# Substitutions in a minibinder against an archaeal editing protein

The target was the threonyl-tRNA synthetase editing protein from Archaea.

Target sequence: MKLLMFHAKEFWYKPHAGLGDAAESDKITDAIVAFIHVEESDKDRVEEIVGKSAGNIQWLAKKNNTDKVVLHSFAHLSSSKAEPETADRIIQKIGEKLKKNLTAQTVPFGRFYEFSIHVFGQSLAKVFKDI

Starting binder, the first template: SDDEFRRYLRAFLRSLLEQAEAGRSGARVEMISPNSFRITKGPNGPNPGRFRAFLETVLEALKRR

This is the structural model for those sequences.
């Protein structure tokens, strides 16, 4: 699994070209945004992947003094990718684990989303993890 | 590490560029300050050539951290 994480001053997302429900849009300020690439082999170690991913995201949220998290599936960080249904299930499990202590949401699956991310300048606003 | 971050930020931006070159979406990167930037994926991005130039600018700025 590849985690490309940002501390965002602002993040918004909406369905591409208005092709979705307006309720599927949001704008969040002062949040950790995690772009998550679920790889094919991650299906064989789900509990480990979910635990380590949630732990890294929680750590970064604490370091940046925020309780807000946005998860976004982004299967373009390596040549190995899980099936969409497997990636969705793993990311949902990560989200449920995070919601125990943080305000977490996931950008919905199954369509293209438009987004904008304004990344803070601090070094801890930009973190990569290979899990 | 900072090297891994830059490698995968390049992969992230390259994916947005490829989608823009295919005509599937627009993409935009703007520098707010030396270490702060905005990335936008949507129908209203600049042409791929301008995005490519911004990609190299962002990656170069991050080397100096």
């Amino acid at each position: 699994m590849k985690l490309l994480m940002f501390h965002a001053k602002e993040f918004w997302y909406k369905p591409h070209a208005g092709l979705g429900d307006a309720a599927e849009s949001d704008k969040i300020t002062d949040a950790i945004v995690a772009f998550i690439h679920v790889e094919e082999s991650d299906k064989d170690r789900v509990e480990e992947i979910v635990g380590k991913s949630a732990g890294n995201i929680q750590w970064l949220a604490k370091k940046n003094n925020t309780d807000k998290v946005v998860l976004h599936s982004f299967a373009h960080l390596s040549s190995s990718k899980a099936e969409p249904e497997t990636a969705d299930r793993i990311i949902q499990k990560i989200g449920e684990k995070l919601k125990k202590n943080l305000t977490a949401q996931t950008v919905p699956f199954g369509r293209f989303y438009e987004f904008s991310i304004h990344v803070f300048g601090q070094s801890l606003a930009k973190v990569f993890k290979d899990i | 590490s900072d090297d891994e971050f830059r490698r995968y930020l390049r992969a992230f931006l390259r994916s947005l560029l490829e989608q823009a070159e295919a005509g599937r979406s627009g993409a935009r990167v703007e520098m707010i300050s030396p270490n702060s930037f905005r990335i936008t994926k949507g129908p209203n991005g600049p042409n791929p050539g301008r995005f490519r130039a911004f990609l190299e600018t962002v990656l170069e700025a991050l080397k100096r951290r």

All structures and binding outcomes were computed, not measured.

## The first helix and the loops

The first mutant changed binder Ala11, which touched target Leu77, to Arg, and Ala61, which had no stable contact, to Ser. These substitutions increased predicted affinity, and the mutant became the template. Arg11 added a hydrogen bond to the Leu77 backbone, a plausible source of the gain, since Ser61 stayed out of contact.

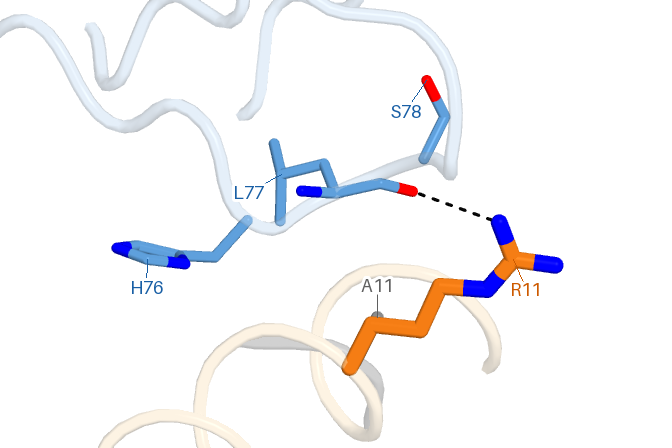
Binder Ala11 (gray) to Arg (orange), with target His76, Leu77 and Ser78 (blue). In every panel, a dashed line is a polar contact in that particular model; the discussion ignores those that don't recur across predictions.

Binder Ser25, which grazed target His16, was changed to Ile, and Ile32, against target His118, to Val. Modelled binding was superior to the template's, and both were kept. Val32 retained His118 while Ile25 reached target Phe112, perhaps adding hydrophobic contact.

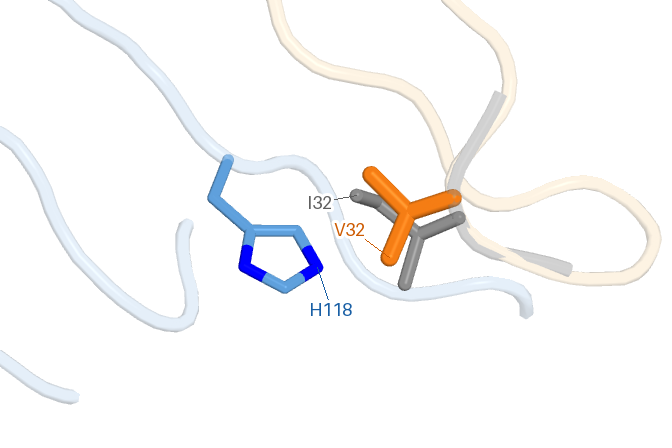
Binder Ile32 to Val, with target His118.

Next came binder Asn35 to Gly and Arg65 to Gln. Only Asn35 had steady partners, target Gly121 and Lys126. The pair was predicted to be neutral and was not kept. Gly35 lost Gly121 but preserved the hydrogen bond to Lys126, which needed only its backbone.

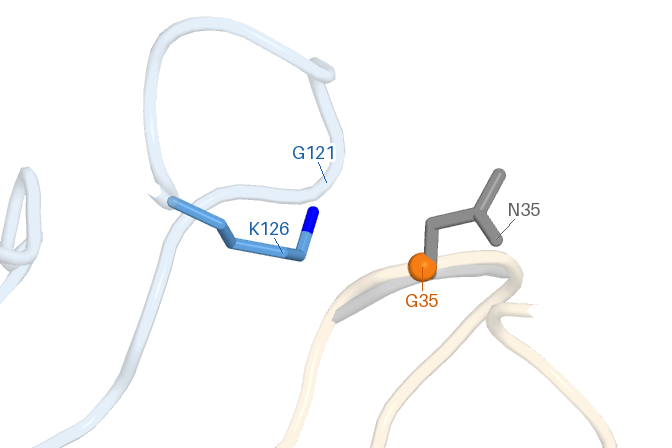
Binder Asn35 to Gly, with target Gly121 and Lys126.

## The paired strands and their neighbours

Binder Arg11 to Ser and Arg38 to Gln replaced residues hydrogen-bonded to target Leu77 and His118, respectively. Together they decreased predicted affinity. Gln38 found another bonding partner in target Ser116, whereas Ser11 gained no replacement, suggesting that the shorter side chain at position 11 was responsible.

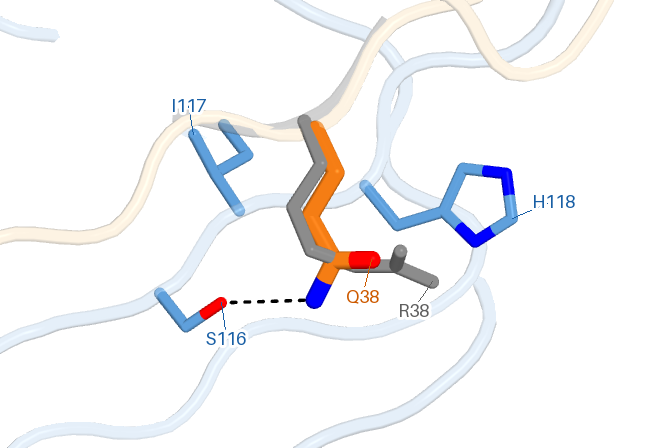
Binder Arg38 to Gln, with target Ser116, Ile117 and His118.

Binder Phe37, nestled against target Phe6, Val119 and Lys126, and Ile39, paired with target Ile117, were both changed to Trp. Computed binding was far inferior to the template's. Both kept their partners and Trp39 also reached Phe6, but binder Asn35 lost its bond to Lys126. Two large rings may have crowded the interface.

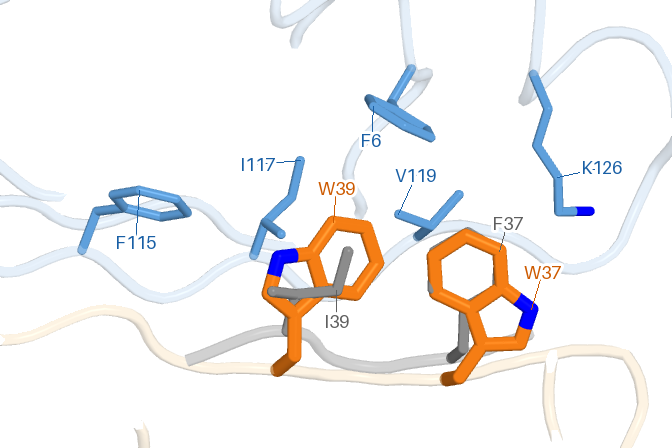
Binder Phe37 and Ile39 to Trp, with target Phe6, Phe115, Ile117, Val119 and Lys126.

Binder Phe37 to Trp was then combined with Glu4 to Asp, at a position touching target Phe128. This was a predicted setback. Asp4 still met Phe128, but Trp37 lacked the contact with target Phe6, hinting that the larger ring fitted poorly.

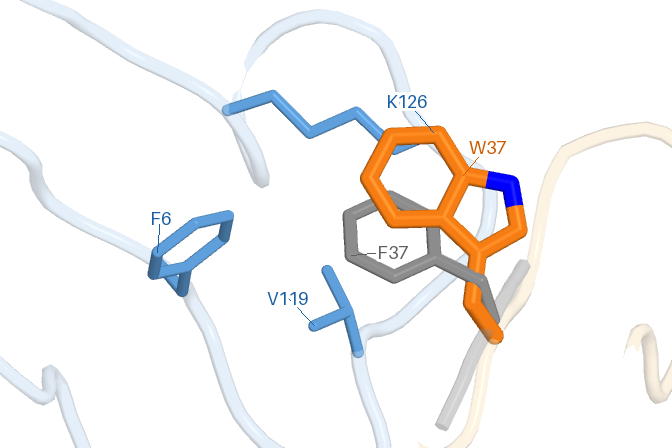
Binder Phe37 to Trp, with target Phe6, Val119 and Lys126.

Binder Ser15, against target Phe74 and His76, was changed to His, and Ser36, hydrogen-bonded to target His118 and Val119, to Trp. Predicted affinity fell sharply. His15 kept its neighbours, while Trp36 traded both bonds for contact with target His118, Phe120 and Gly121. Binder Phe37 and Ile39 also lost packing, so the strand may have been displaced.

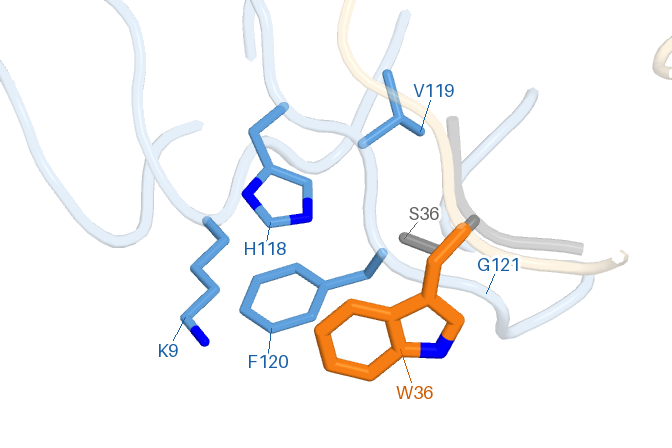
Binder Ser36 to Trp, with target His118, Val119, Phe120 and Gly121.

Another mutant took binder Val32, beside target His118, to Glu, and Gly42, which brushed target Glu114, to Asn. Its modelled binding was far below the template's. Yet Glu32 formed a salt bridge with target Lys9 and a hydrogen bond with His118, and Asn42 rested on Glu114. These added contacts did not explain the loss.

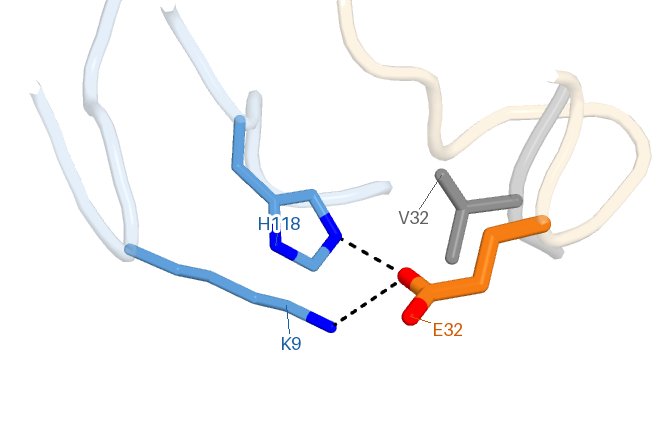
Binder Val32 to Glu, with target Lys9 and His118.

Binder Ile39 to Val and Gly42 to Lys altered positions facing target Ile117 and Glu114, respectively. The prediction was a major setback. Val39 preserved its contacts, and Lys42 leaned on Glu114. Glycine allows backbone shapes that other residues resist, so position 42 may have accommodated a large side chain poorly.

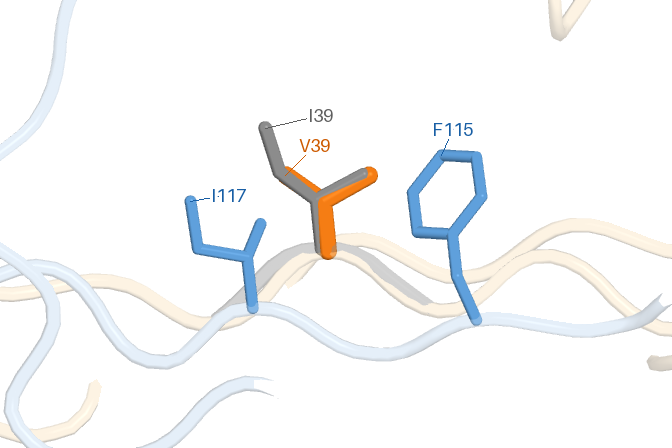
Binder Ile39 to Val, with target Phe115 and Ile117.

## The hydrophobic face

Binder Phe37, against target Phe6, Val119 and Lys126, was changed to Ser, and Leu62, which skimmed Lys126, to Val. Computed affinity decreased greatly. Ser37 kept only its backbone pairing with Val119, and Val62 had no lasting contact. Losing the ring probably left a hydrophobic surface uncovered.

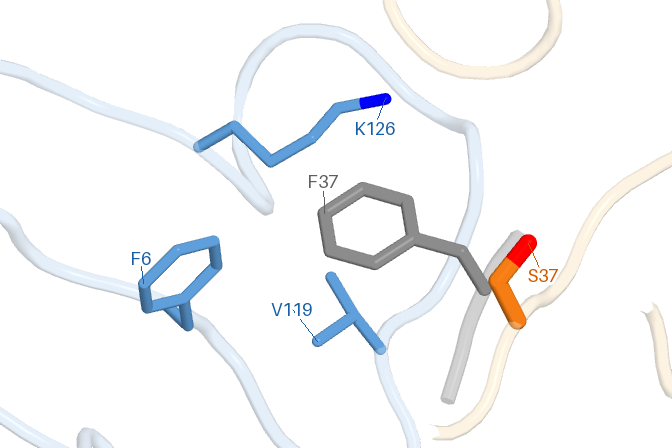
Binder Phe37 to Ser, with target Phe6, Val119 and Lys126.

Binder Leu9 to Val and Ile25 to Lys replaced residues touching target Phe6 and Phe112, respectively. Against the template, predicted binding was far inferior. Val9 shifted to target Leu4, and Lys25 lay against target His16 and Phe112. Either the lost Phe6 contact or a charge beside a nonpolar ring could have been costly.

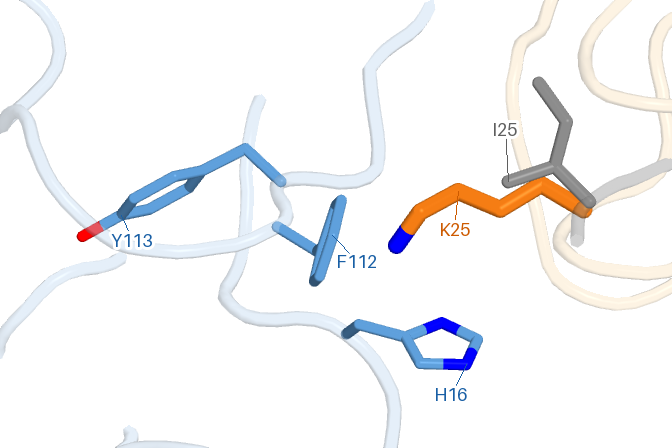
Binder Ile25 to Lys, with target His16, Phe112 and Tyr113.

Binder Phe12, surrounded by target Leu4, Phe35, Phe74, Leu77 and Phe115, was changed to Val, and Phe37, beside target Phe6, to Leu. This was a severe predicted setback. The binder could not be placed reliably, leaving its contacts unknown. Removing both rings presumably took away much of its hydrophobic anchoring.

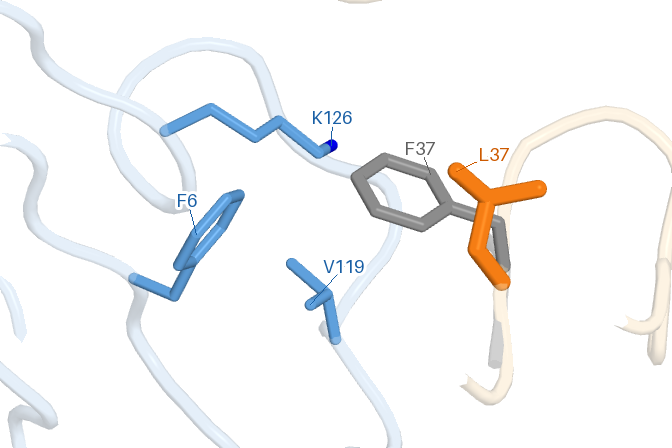
Binder Phe37 to Leu, with target Phe6, Val119 and Lys126.

Binder Tyr8, spanning target Lys2, Leu77 and Phe128, was changed to Ala, and Ala20, without a steady partner, to Val. Predicted affinity increased, and this mutant became the template. Ala8 touched only Phe128 and Val20 made no stable contact, so the contacts did not account for the gain. Reduced crowding or better packing within the binder might have contributed.

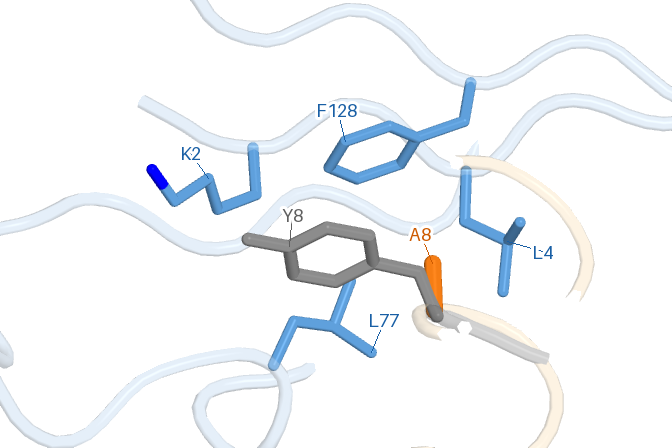
Binder Tyr8 to Ala, with target Lys2, Leu4, Leu77 and Phe128.

## Around the ends of the second strand

Binder Leu9, now only grazing target Leu4 and Phe6, was changed to Phe, and Pro43, on target Glu114, to Lys. Modelled binding was inferior to the new template's. Phe9 met Phe6, and Lys43 moved to target Ala17. The extra ring may have been too bulky for an already aromatic patch.

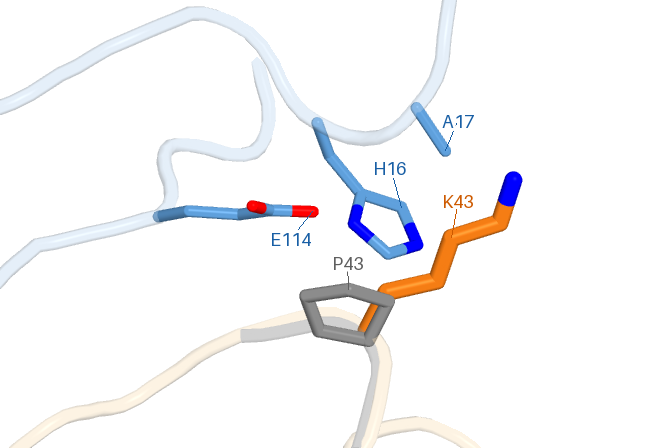
Binder Pro43 to Lys, with target His16, Ala17 and Glu114.

Binder Asn35 to Gly was paired with Gly42 to Ala, at positions beside target Gly121 and Glu114, respectively. The change was computed to be neutral, and the template stayed. Gly35 kept the backbone bond to target Lys126, and Ala42 scarcely reached Glu114, suggesting room for a methyl group.

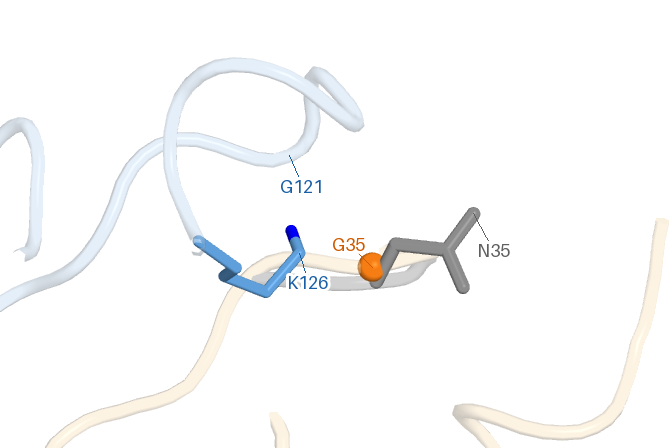
Binder Asn35 to Gly, with target Gly121 and Lys126.

Binder Asn35, on target Gly121, was next changed to Asp, and Arg38, bonded to target His118, to Thr. Predicted affinity was essentially unchanged, and neither was adopted. Asp35 kept the old contacts, while Thr38 touched His118 without the hydrogen bond, which therefore seemed dispensable.

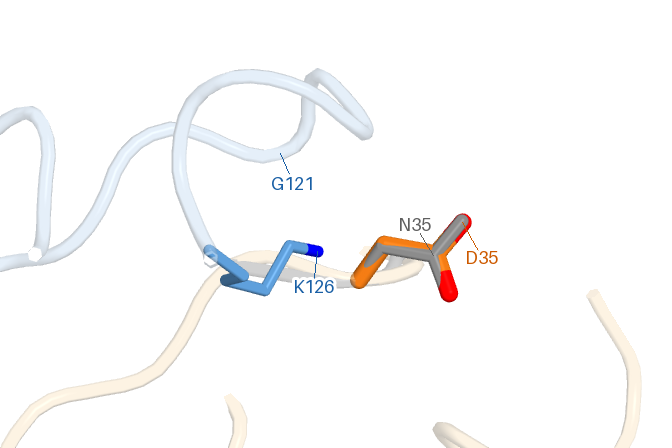
Binder Asn35 to Asp, with target Gly121 and Lys126.

Binder Asn35 to Asp was also tried with Pro43 to Lys, replacing the proline on target Glu114. Modelled binding was indistinguishable from that of the template, which was retained. Asp35 behaved as before, and Lys43 merely brushed target His16 and Glu114. This tolerance pointed to binder Phe9 as the likelier cause of the earlier loss.

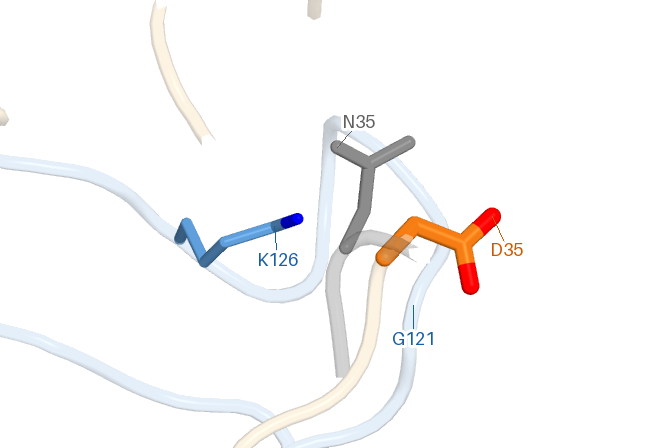
Binder Asn35 to Asp, with target Gly121 and Lys126.

Binder Glu4 to Ala and Ile39 to Val shortened residues touching target Phe128 and Ile117, respectively. The pair was neutral in the prediction and was set aside. Ala4 nearly lost Phe128, while Val39 kept its packing and backbone bond, implicating binder Lys42 in the earlier Val39 mutant's decline.

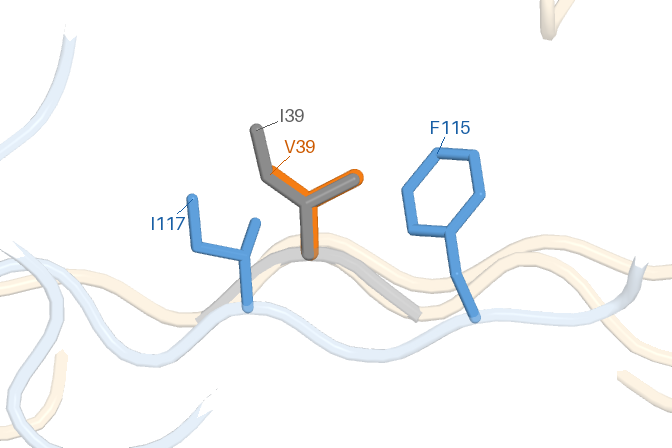
Binder Ile39 to Val, with target Phe115 and Ile117.

Binder Arg11, now touching target Leu77 without a hydrogen bond, was changed to Ala, and Lys41, paired with target Phe115, to Phe. These substitutions greatly decreased predicted affinity. Ala11 still met Leu77, and Phe41 kept its pairing and added target Phe112. The contacts left the drop unexplained, although it fitted a preference for Arg11.

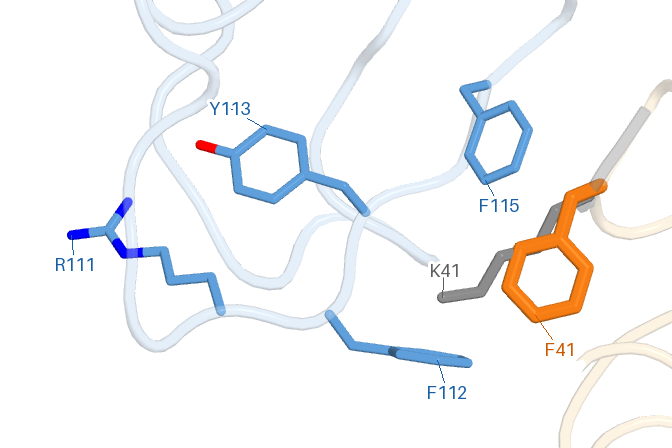
Binder Lys41 to Phe, with target Arg111, Phe112, Tyr113 and Phe115.

## The whole interface

The best design combined Ala11 to Arg, Ala61 to Ser, Ser25 to Ile, Ile32 to Val, Tyr8 to Ala and Ala20 to Val. Its predicted binding was far better than the starting binder's, and its interface was modelled with confidence.

Final sequence: SDDEFRRALRRFLRSLLEQVEAGRIGARVEMVSPNSFRITKGPNGPNPGRFRAFLETVLESLKRR

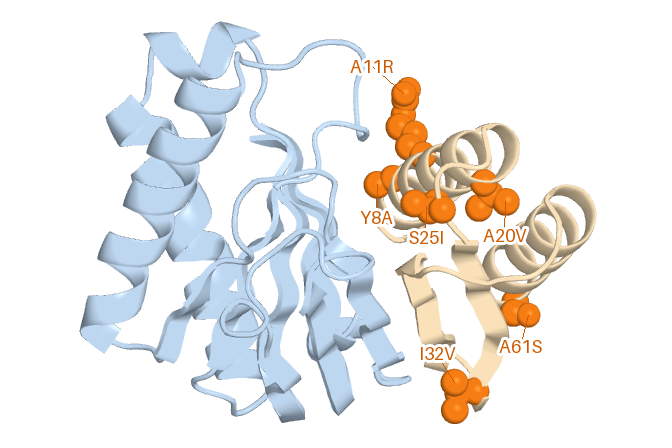
The final complex, with the target pale blue, the binder pale orange and substituted side chains as orange spheres.

The predictions favored a binder strand whose residues 37, 39 and 41 paired with the backbone of target Val119, Ile117 and Phe115, beside a helix laying binder Phe5 and Phe12 on the target's hydrophobic face. In the binder, they favored Phe at 37, a small hydrogen-bonding Ser at 36, Ile or Val at 39, Gly or Ala at 42, Leu at 9 and Arg at 11. Ala sufficed at 8, and positions 4, 35, 38 and 43 tolerated change.

Since substitutions came in pairs, individual effects remained inferences. With that caution, the predictions argued against Trp in the binder's pairing strand, shrinking Phe12 or Phe37, charges at 25 or 32, and large side chains at 42, even when these added contacts.